Substitutions in a minibinder against a bacterial DUF779 domain-containing protein

The target was a bacterial DUF779 domain-containing protein.

Target sequence: MIKRIIATEKALAVLSQLQAKHGSLMVYQSGGCCEGSAPLCLPQGELFIGDNDICLGSLLNQQIPFYIGKAQFEYWQYTQLILDVIDGNNGTFSLEQADNLCFVTRSRLFTDEELTQLEPLQTIIS

Starting binder sequence: SLRERLRRLAERFLRIARRLAERLRDFIEKGGLSPEQIAKFARFYADMLRLNERRFEEMAEKIRREEQQ

The predicted pose of the binder on its target:
């Protein structure tokens, strides 16, 4: 099965350090409300997740859910999202910013074969 | 009951707001930060509250609809 969201080794290391420091985490791919299309790494529960959000998958050995809005998913559903991290501070509320790091989301198109092998999205029952 | 469900949702919102305020305070107390960094962090704090308020309103409307059925 092909994952819809993955992370670089560097990004996973940063996520692990933040989890050790802050406890349970979540990542939300912003669609333009806060700093444009930037990923936000937050303490779990710091953002309400509702019916208009999708859990795209989990990072760091299924420990950290990655969310995206339904509208954003409709534009990005044919791409694999790749969480990466670079040096720099953009002044967002994302937890890595305190360490002068900045998560970024890179993307690539799935091949036609990969599209037939994607992990299914789970229906969120609330 | 409608009143009880809305109260619990409001209590969740208040806990989020309190946590966000604590993160802003901790960020400011860290020190060694430029005024520009602090101002941008405070602006993002306000944006996080607005985003959560919008989602709170959506969830509250859903609860009202469910209790009317």
């Amino acid at each position: 099965m092909i994952k819809r969201i993955i992370a670089t080794e560097k990004a996973l290391a940063v996520l692990s350090q933040l989890q050790a420091k802050h406890g349970s985490l979540m990542v939300y791919q912003s669609g333009g409300c806060c700093e444009g299309s930037a990923p936000l790494c937050l303490p779990q529960g710091e953002l309400f997740i509702g019916d208009n959000d999708i859990c795209l998958g989990s990072l760091l050995n299924q420990q950290i859910p990655f969310y995206i809005g339904k509208a954003q998913f409709e534009y990005w559903q044919y791409t694999q999202l790749i969480l990466d991290v670079i040096d720099g501070n953009n002044g967002t509320f994302s937890l890595e910013q305190a360490d002068n790091l900045c998560f970024v989301t890179r993307s690539r198109l799935f091949t036609d074969e990969e599209l037939t092998q994607l992990e299914p999205l789970q229906t969120i029952i609330s | 009951s409608l009143r009880e469900r809305l109260r619990r949702l409001a209590e969740r919102f208040l806990r989020i707001a309190r946590r966000l305020a604590e993160r802003l305070r901790d960020f400011i107390e860290k020190g060694g930060l430029s005024p520009e960094q602090i101002a941008k962090f405070a602006r993002f704090y306000a944006d996080m509250l607005r985003l959560n308020e919008r989602r709170f309103e959506e969830m509250a409307e859903k609860i009202r609809r469910e209790e009317q059925q």

All structures and outcomes were computed rather than measured, with each substitution judged from a model of the predicted interface.

The first candidate, N52I/R55Y, was disfavored by the calculation relative to the starting design, and its placement on the target was uncertain. In the binder's second helix, Asn52 had hydrogen-bonded to the backbone of target Glu46 and Phe48. Binder Arg55 had hydrogen-bonded to target Tyr28 and the Phe48 backbone and formed a salt bridge with Asp53. Isoleucine has no polar side-chain group and tyrosine no positive charge, so either could have undone this network. The starting design remained the running best.

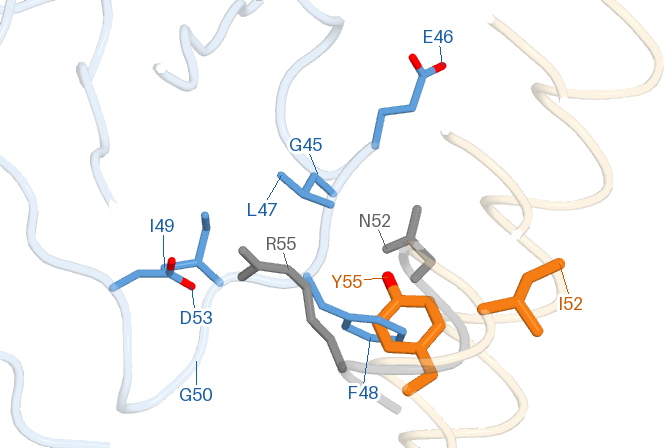
N52I/R55Y laid onto the earlier pose near target Glu46, Phe48 and Asp53, with old side chains gray, new ones orange and target residues blue. These views use one predicted model apiece and draw its polar contacts as dashes; the discussion ignores those that don't recur across predictions.

The calculation favored F41R/F44D/L51M/M59Q, which became the running best. Both replaced phenylalanines had rested against target Thr92 and Phe93. Binder Arg41 now hydrogen-bonded to the Thr92 backbone, while Asp44 still touched both residues but lost target Leu40. Binder Met51 reached target Tyr28 as well as Leu47, and Gln59 stayed against Phe48. This target loop evidently tolerated polar neighbors, though no single substitution could be credited.

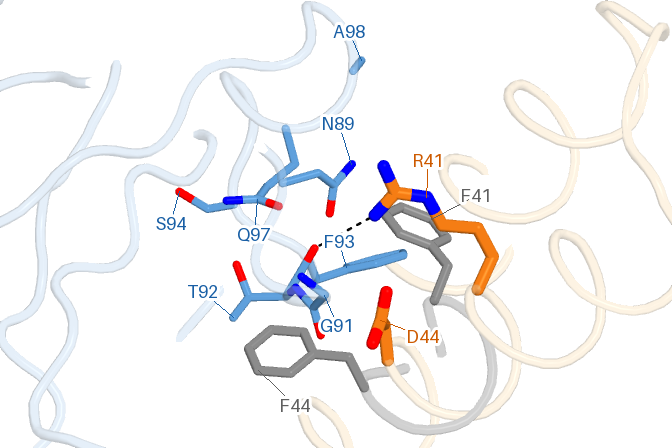
F41R and F44D beside target Thr92 and Phe93.

I16Y/R19K/N52S/R55K was strongly disfavored, and no reliable complex emerged. In the first helix, binder Ile16 had touched target Phe48, and Arg19 had hydrogen-bonded to the Gln44 backbone. Serine is shorter than asparagine, and lysine keeps arginine's charge without its broad hydrogen-bonding group. The target backbone may have required more exact geometry than these similar residues offered, although the bulky tyrosine could also have contributed.

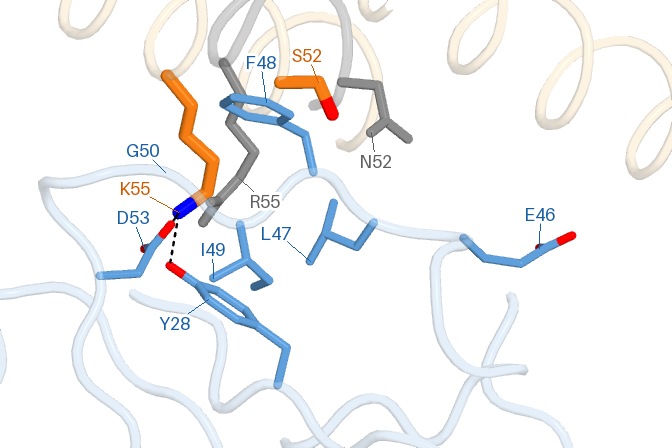
N52S and R55K near target Tyr28, Glu46, Phe48 and Asp53.

For I16Y/N52E, the calculation was again far less favorable and could not settle on a placement. Glutamate at binder position 52 cannot donate hydrogen bonds as asparagine does, and it would bring negative charge near target Glu46. That was a plausible cause, but the effect of binder Tyr16 could not be separated from it.

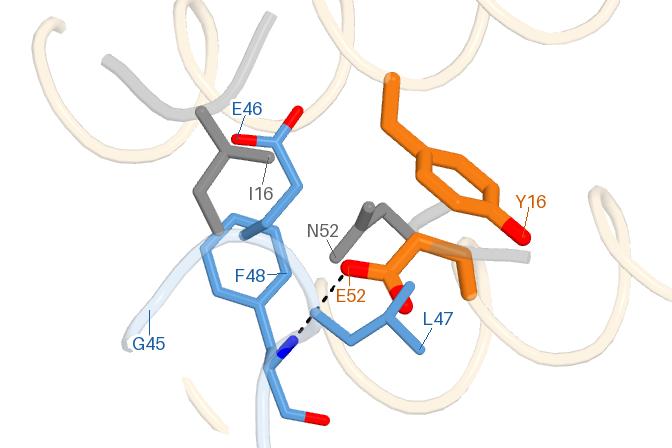
I16Y and N52E beside target Gly45, Glu46, Leu47 and Phe48.

M48L was favored and carried forward. In the second helix, binder Met48 had lain against target Leu42, Leu47 and Phe93, and leucine kept Leu42 and Phe93. Since it gained no hydrophobic partner, the benefit may have come from a less flexible side chain fitting the same patch. Elsewhere, binder Lys40 gained a hydrogen bond to target Asn89.

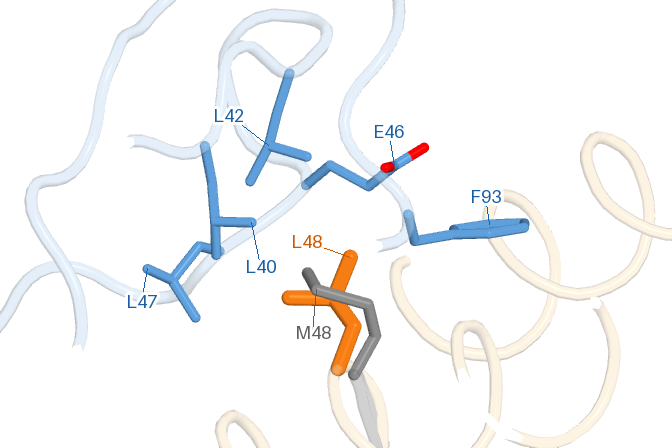
M48L among target Leu40, Leu42, Leu47 and Phe93.

R12A/R23I, in the first helix, was heavily disfavored. Binder Arg12 had lain against target Phe48, whereas alanine made no lasting contact. Binder Arg23 had formed a salt bridge with target Glu46, hydrogen-bonded to the Phe93 backbone and touched Pro43 and Leu95. Isoleucine only grazed Glu46. The lost reach and charge probably mattered, though the cost could not be divided between the two positions.

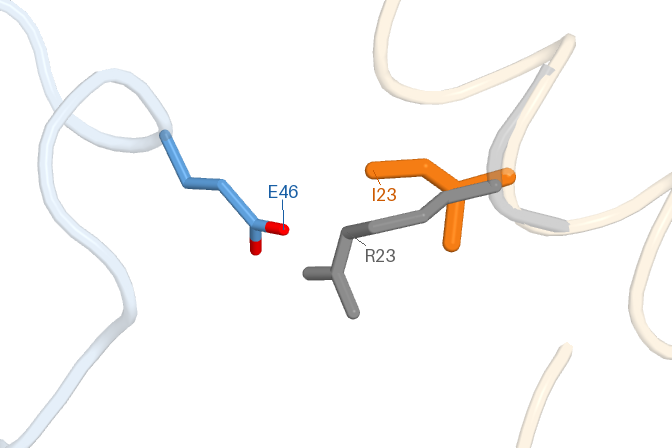
R23I near target Glu46, with the old binder laid onto the new pose.

With R19I/R23V/L48M/M51V, the calculation turned sharply against the design and left its position unresolved. Binder Arg19 had only brushed the target, and methionine at 48 had been tolerated earlier. The likelier causes were Val23, which could not form the salt bridge to target Glu46, and Val51, probably too short to span target Tyr28, Leu40 and Leu47 as methionine had.

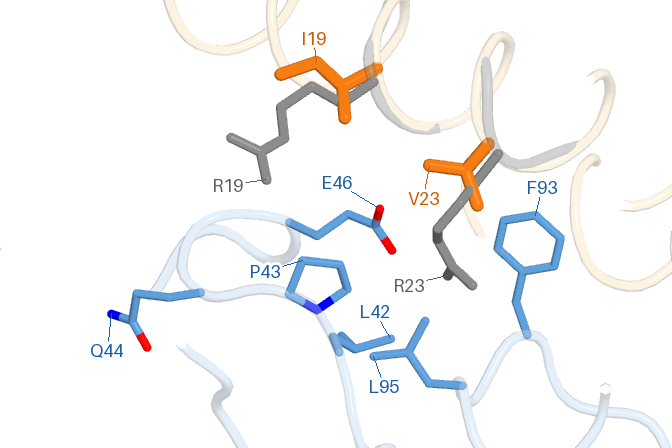
R19I and R23V laid onto the earlier pose near target Pro43, Gln44, Glu46 and Phe93.

K62R was disfavored by a wide margin. Near the end of the second helix, binder Lys62 had rested against target Asp51 and formed a salt bridge with it, and arginine kept that bridge. Farther away, binder Arg23 lost target Pro43 and Lys40 lost its hydrogen bond to Asn89, while other contacts appeared. These shifts did not clearly explain so large an effect.

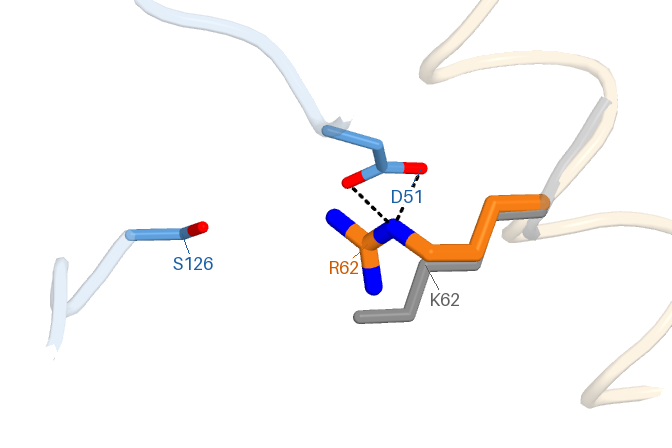
K62R near target Asp51 and Ser126, with the old binder laid onto the new pose.

The calculation preferred I16M/L20V, making it the running best. Binder position 16 exchanged its contact with target Phe48 for one with Glu46, and the smaller Val20 kept Glu46 but did not reach Phe93. Binder Arg12 and Gln59 gained hydrogen bonds to the backbone of target Ile49 and Asp51, respectively, and Asp47 met Phe93. The helices may have settled more comfortably along this loop. Binder Arg23 lost its hydrogen bond to target Phe93, which therefore appeared dispensable.

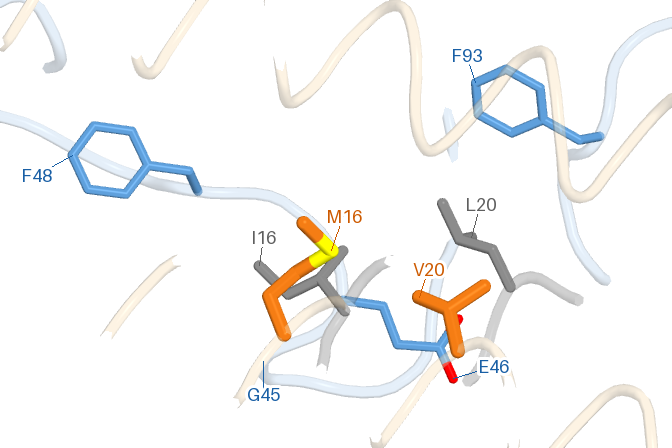
I16M and L20V near target Glu46, Phe48 and Phe93.

Q59F was strongly disfavored. Binder Gln59 had touched target Phe48 and hydrogen-bonded to both the side chain and backbone of Asp51. Phenylalanine lay against Phe48 and Gly50 but could make neither bond. The added aromatic surface apparently did not compensate for leaving Asp51 without this polar partner.

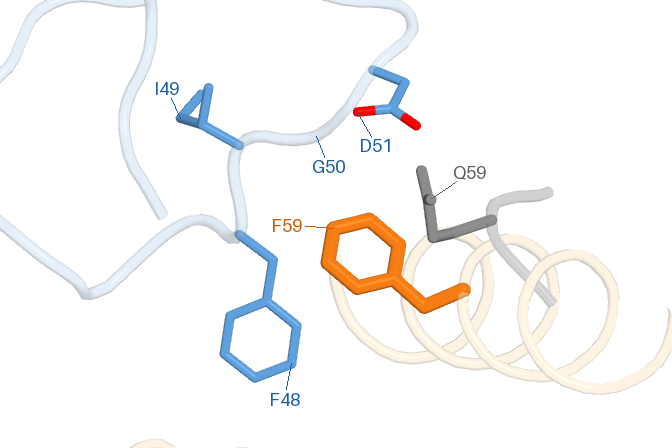
Q59F beside target Phe48, Gly50 and Asp51.

D44V/N52F fared far worse in the calculation, which yielded no dependable arrangement of the two chains. Binder Asp44 had touched target Phe93, a reasonable neighbor for valine. Phe52 was the more suspect substitution, since it put a large nonpolar ring where asparagine had bonded to the backbone of target Glu46 and Phe48.

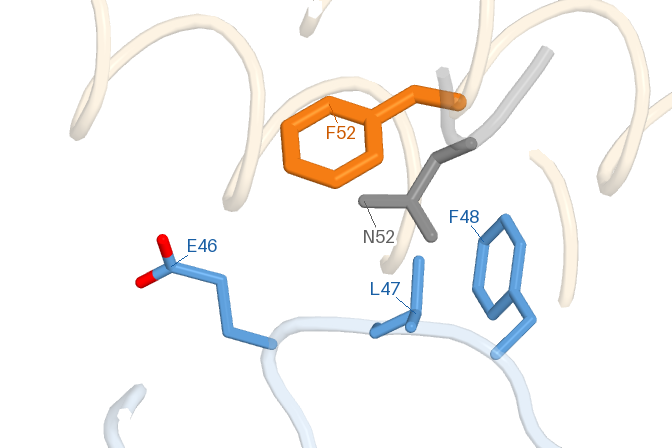
N52F beside target Glu46, Leu47 and Phe48.

L48V was markedly disfavored. Valine at binder position 48 still touched target Phe93 but no longer reached Leu42, which both leucine and methionine had contacted. The patch seemed to need a longer hydrophobic side chain, and valine's weaker preference for helices may have added to the cost.

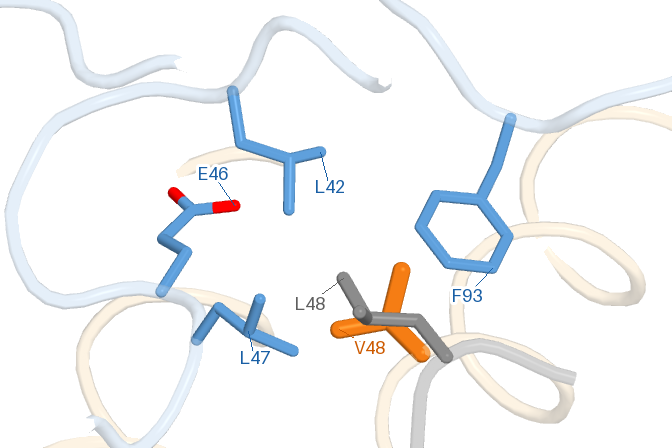
L48V near target Leu42, Leu47 and Phe93.

The calculation also weighed L9H/M51I and strongly disfavored it. Binder His9 kept leucine's contact with target Phe48. The larger rearrangement was at binder position 51, where isoleucine touched target Glu35 and Phe93 instead of Tyr28, Leu40 and Leu47. Branching close to the backbone may have suited that site poorly, although the more polar histidine could have shared the blame.

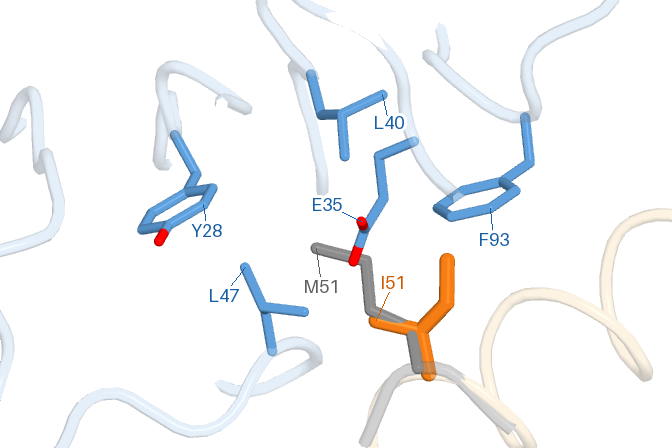
M51I near target Tyr28, Glu35, Leu40, Leu47 and Phe93.

R23A/N52R was heavily disfavored, with no trustworthy placement. Alanine at binder position 23 removed the charge that had paired with target Glu46. At binder position 52, the much longer arginine replaced an amide bonded to that same residue's backbone, so both substitutions threatened the hold on one loop.

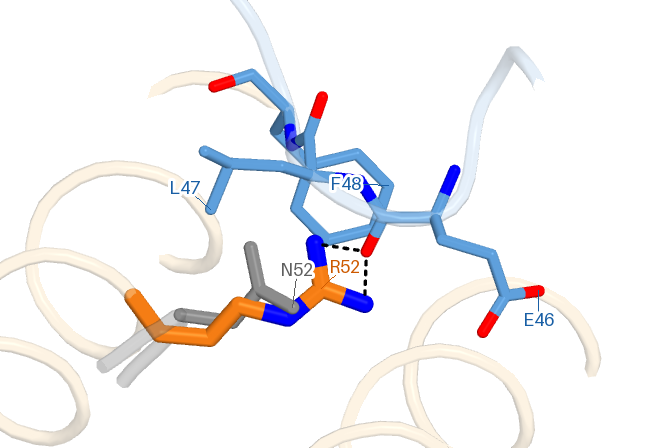
N52R, from R23A/N52R, beside target Glu46, Leu47 and Phe48.

N52R alone was likewise strongly disfavored and left the complex unresolved. Replacing binder Asn52 was thus enough to disrupt the predicted interface, even with Arg23 present. Arginine can donate hydrogen bonds, but it was probably too long to meet the target backbone as the compact amide had.

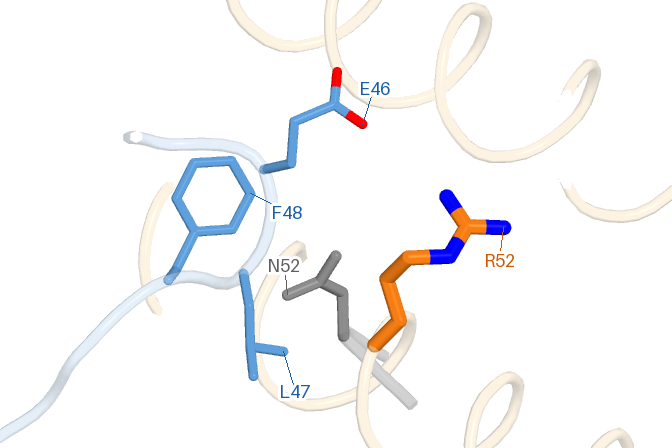
N52R beside target Glu46, Leu47 and Phe48.

For R23F/R55Y, the calculation was far less favorable, and the binder found no well-defined position. The two binder arginines had formed salt bridges with target Glu46 and Asp53, respectively, and Arg55 had also lain against Tyr28, Leu47 and Phe48. Aromatic rings could offer similar nonpolar contact but no charge, which suggested that bulk alone was insufficient in at least one of these places.

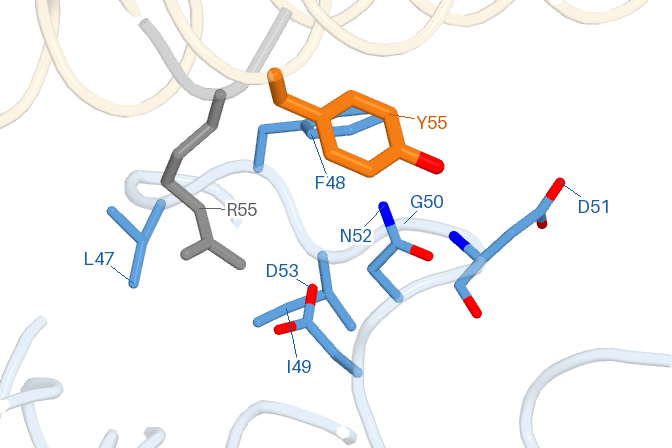
R55Y laid onto the earlier pose near target Leu47, Phe48 and Asp53.

M16I/E36Q was favored by the calculation and became the running best. Restored to isoleucine, and now beside Val20, binder position 16 touched both target Glu46 and Phe48, where methionine had touched only Glu46. Binder position 36 had no persistent target contact before or after. The regained Phe48 contact was a plausible source of the gain, but removing a negative charge near an acidic target could also have helped.

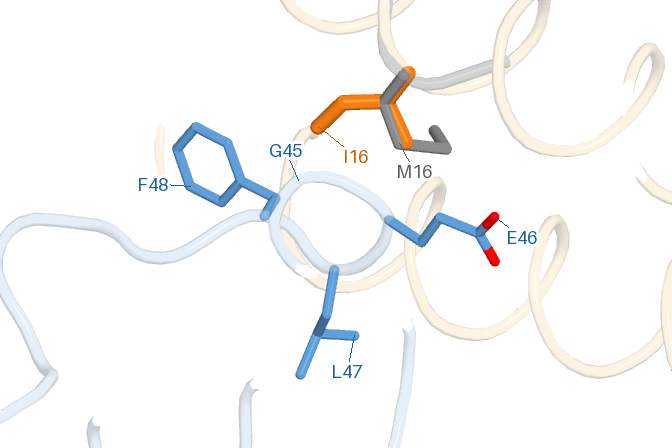
M16I beside target Glu46, Leu47 and Phe48.

L48R was strongly disfavored, and the model could not place the binder reliably. Binder Leu48 had sat against target Leu42 and Phe93. Arginine would bring a charged group into that hydrophobic patch, probably at a steep cost in lost hydration.

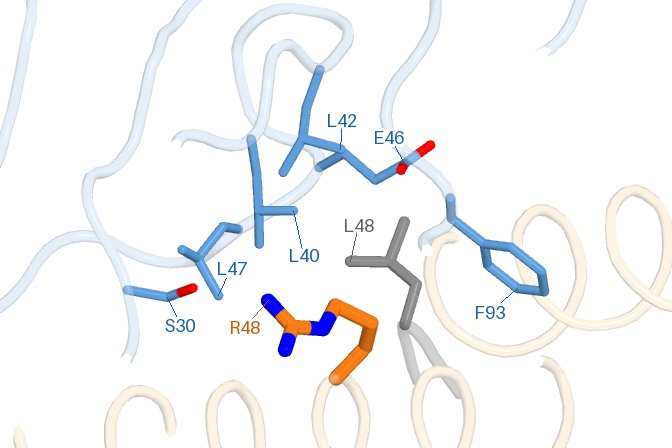
L48R among target Leu40, Leu42, Leu47 and Phe93.

The best design overall was the M16I/E36Q candidate, which differed from the start by L20V/E36Q/F41R/F44D/M48L/L51M/M59Q. The calculation favored it far above the starting design and predicted its interface with confidence.

Final binder sequence: SLRERLRRLAERFLRIARRVAERLRDFIEKGGLSPQQIAKRARDYADLLRMNERRFEEQAEKIRREEQQ

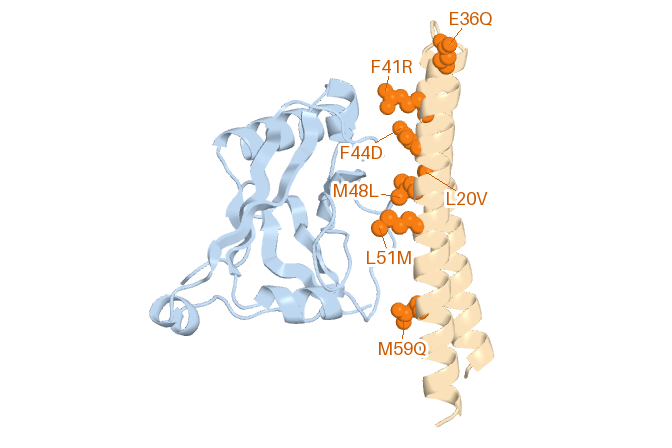
The final complex, with the target pale blue, the binder pale orange and side chains that differ from the start shown as orange spheres.

The predictions favored a binder that gripped the target segment from Glu46 to Asp53 with well-placed polar groups. Binder Asn52 had the clearest support: its short amide bonded to the backbone of target Glu46 and Phe48, and every candidate replacing it lost a reliable placement. Binder Gln59 suited target Asp51 far better than phenylalanine did, and lysine was preferred to arginine at 62 for unclear reasons. The predictions also supported keeping binder Arg23 for target Glu46 and Arg55 for Tyr28, Phe48 and Asp53, though these were only replaced alongside other residues.

The favored hydrophobic contacts depended on shape. Leucine at binder position 48 covered target Leu42 and Phe93, methionine at 51 spanned Tyr28, Leu40 and Leu47, and binder Leu9, Arg12, Ile16 and Phe56 surrounded target Phe48. Binder positions 41 and 44 did not need aromatic rings. The predictions argued against a short or charged side chain at 48, more tentatively against valine or isoleucine at 51, and against trading the polar anchors for hydrophobic bulk.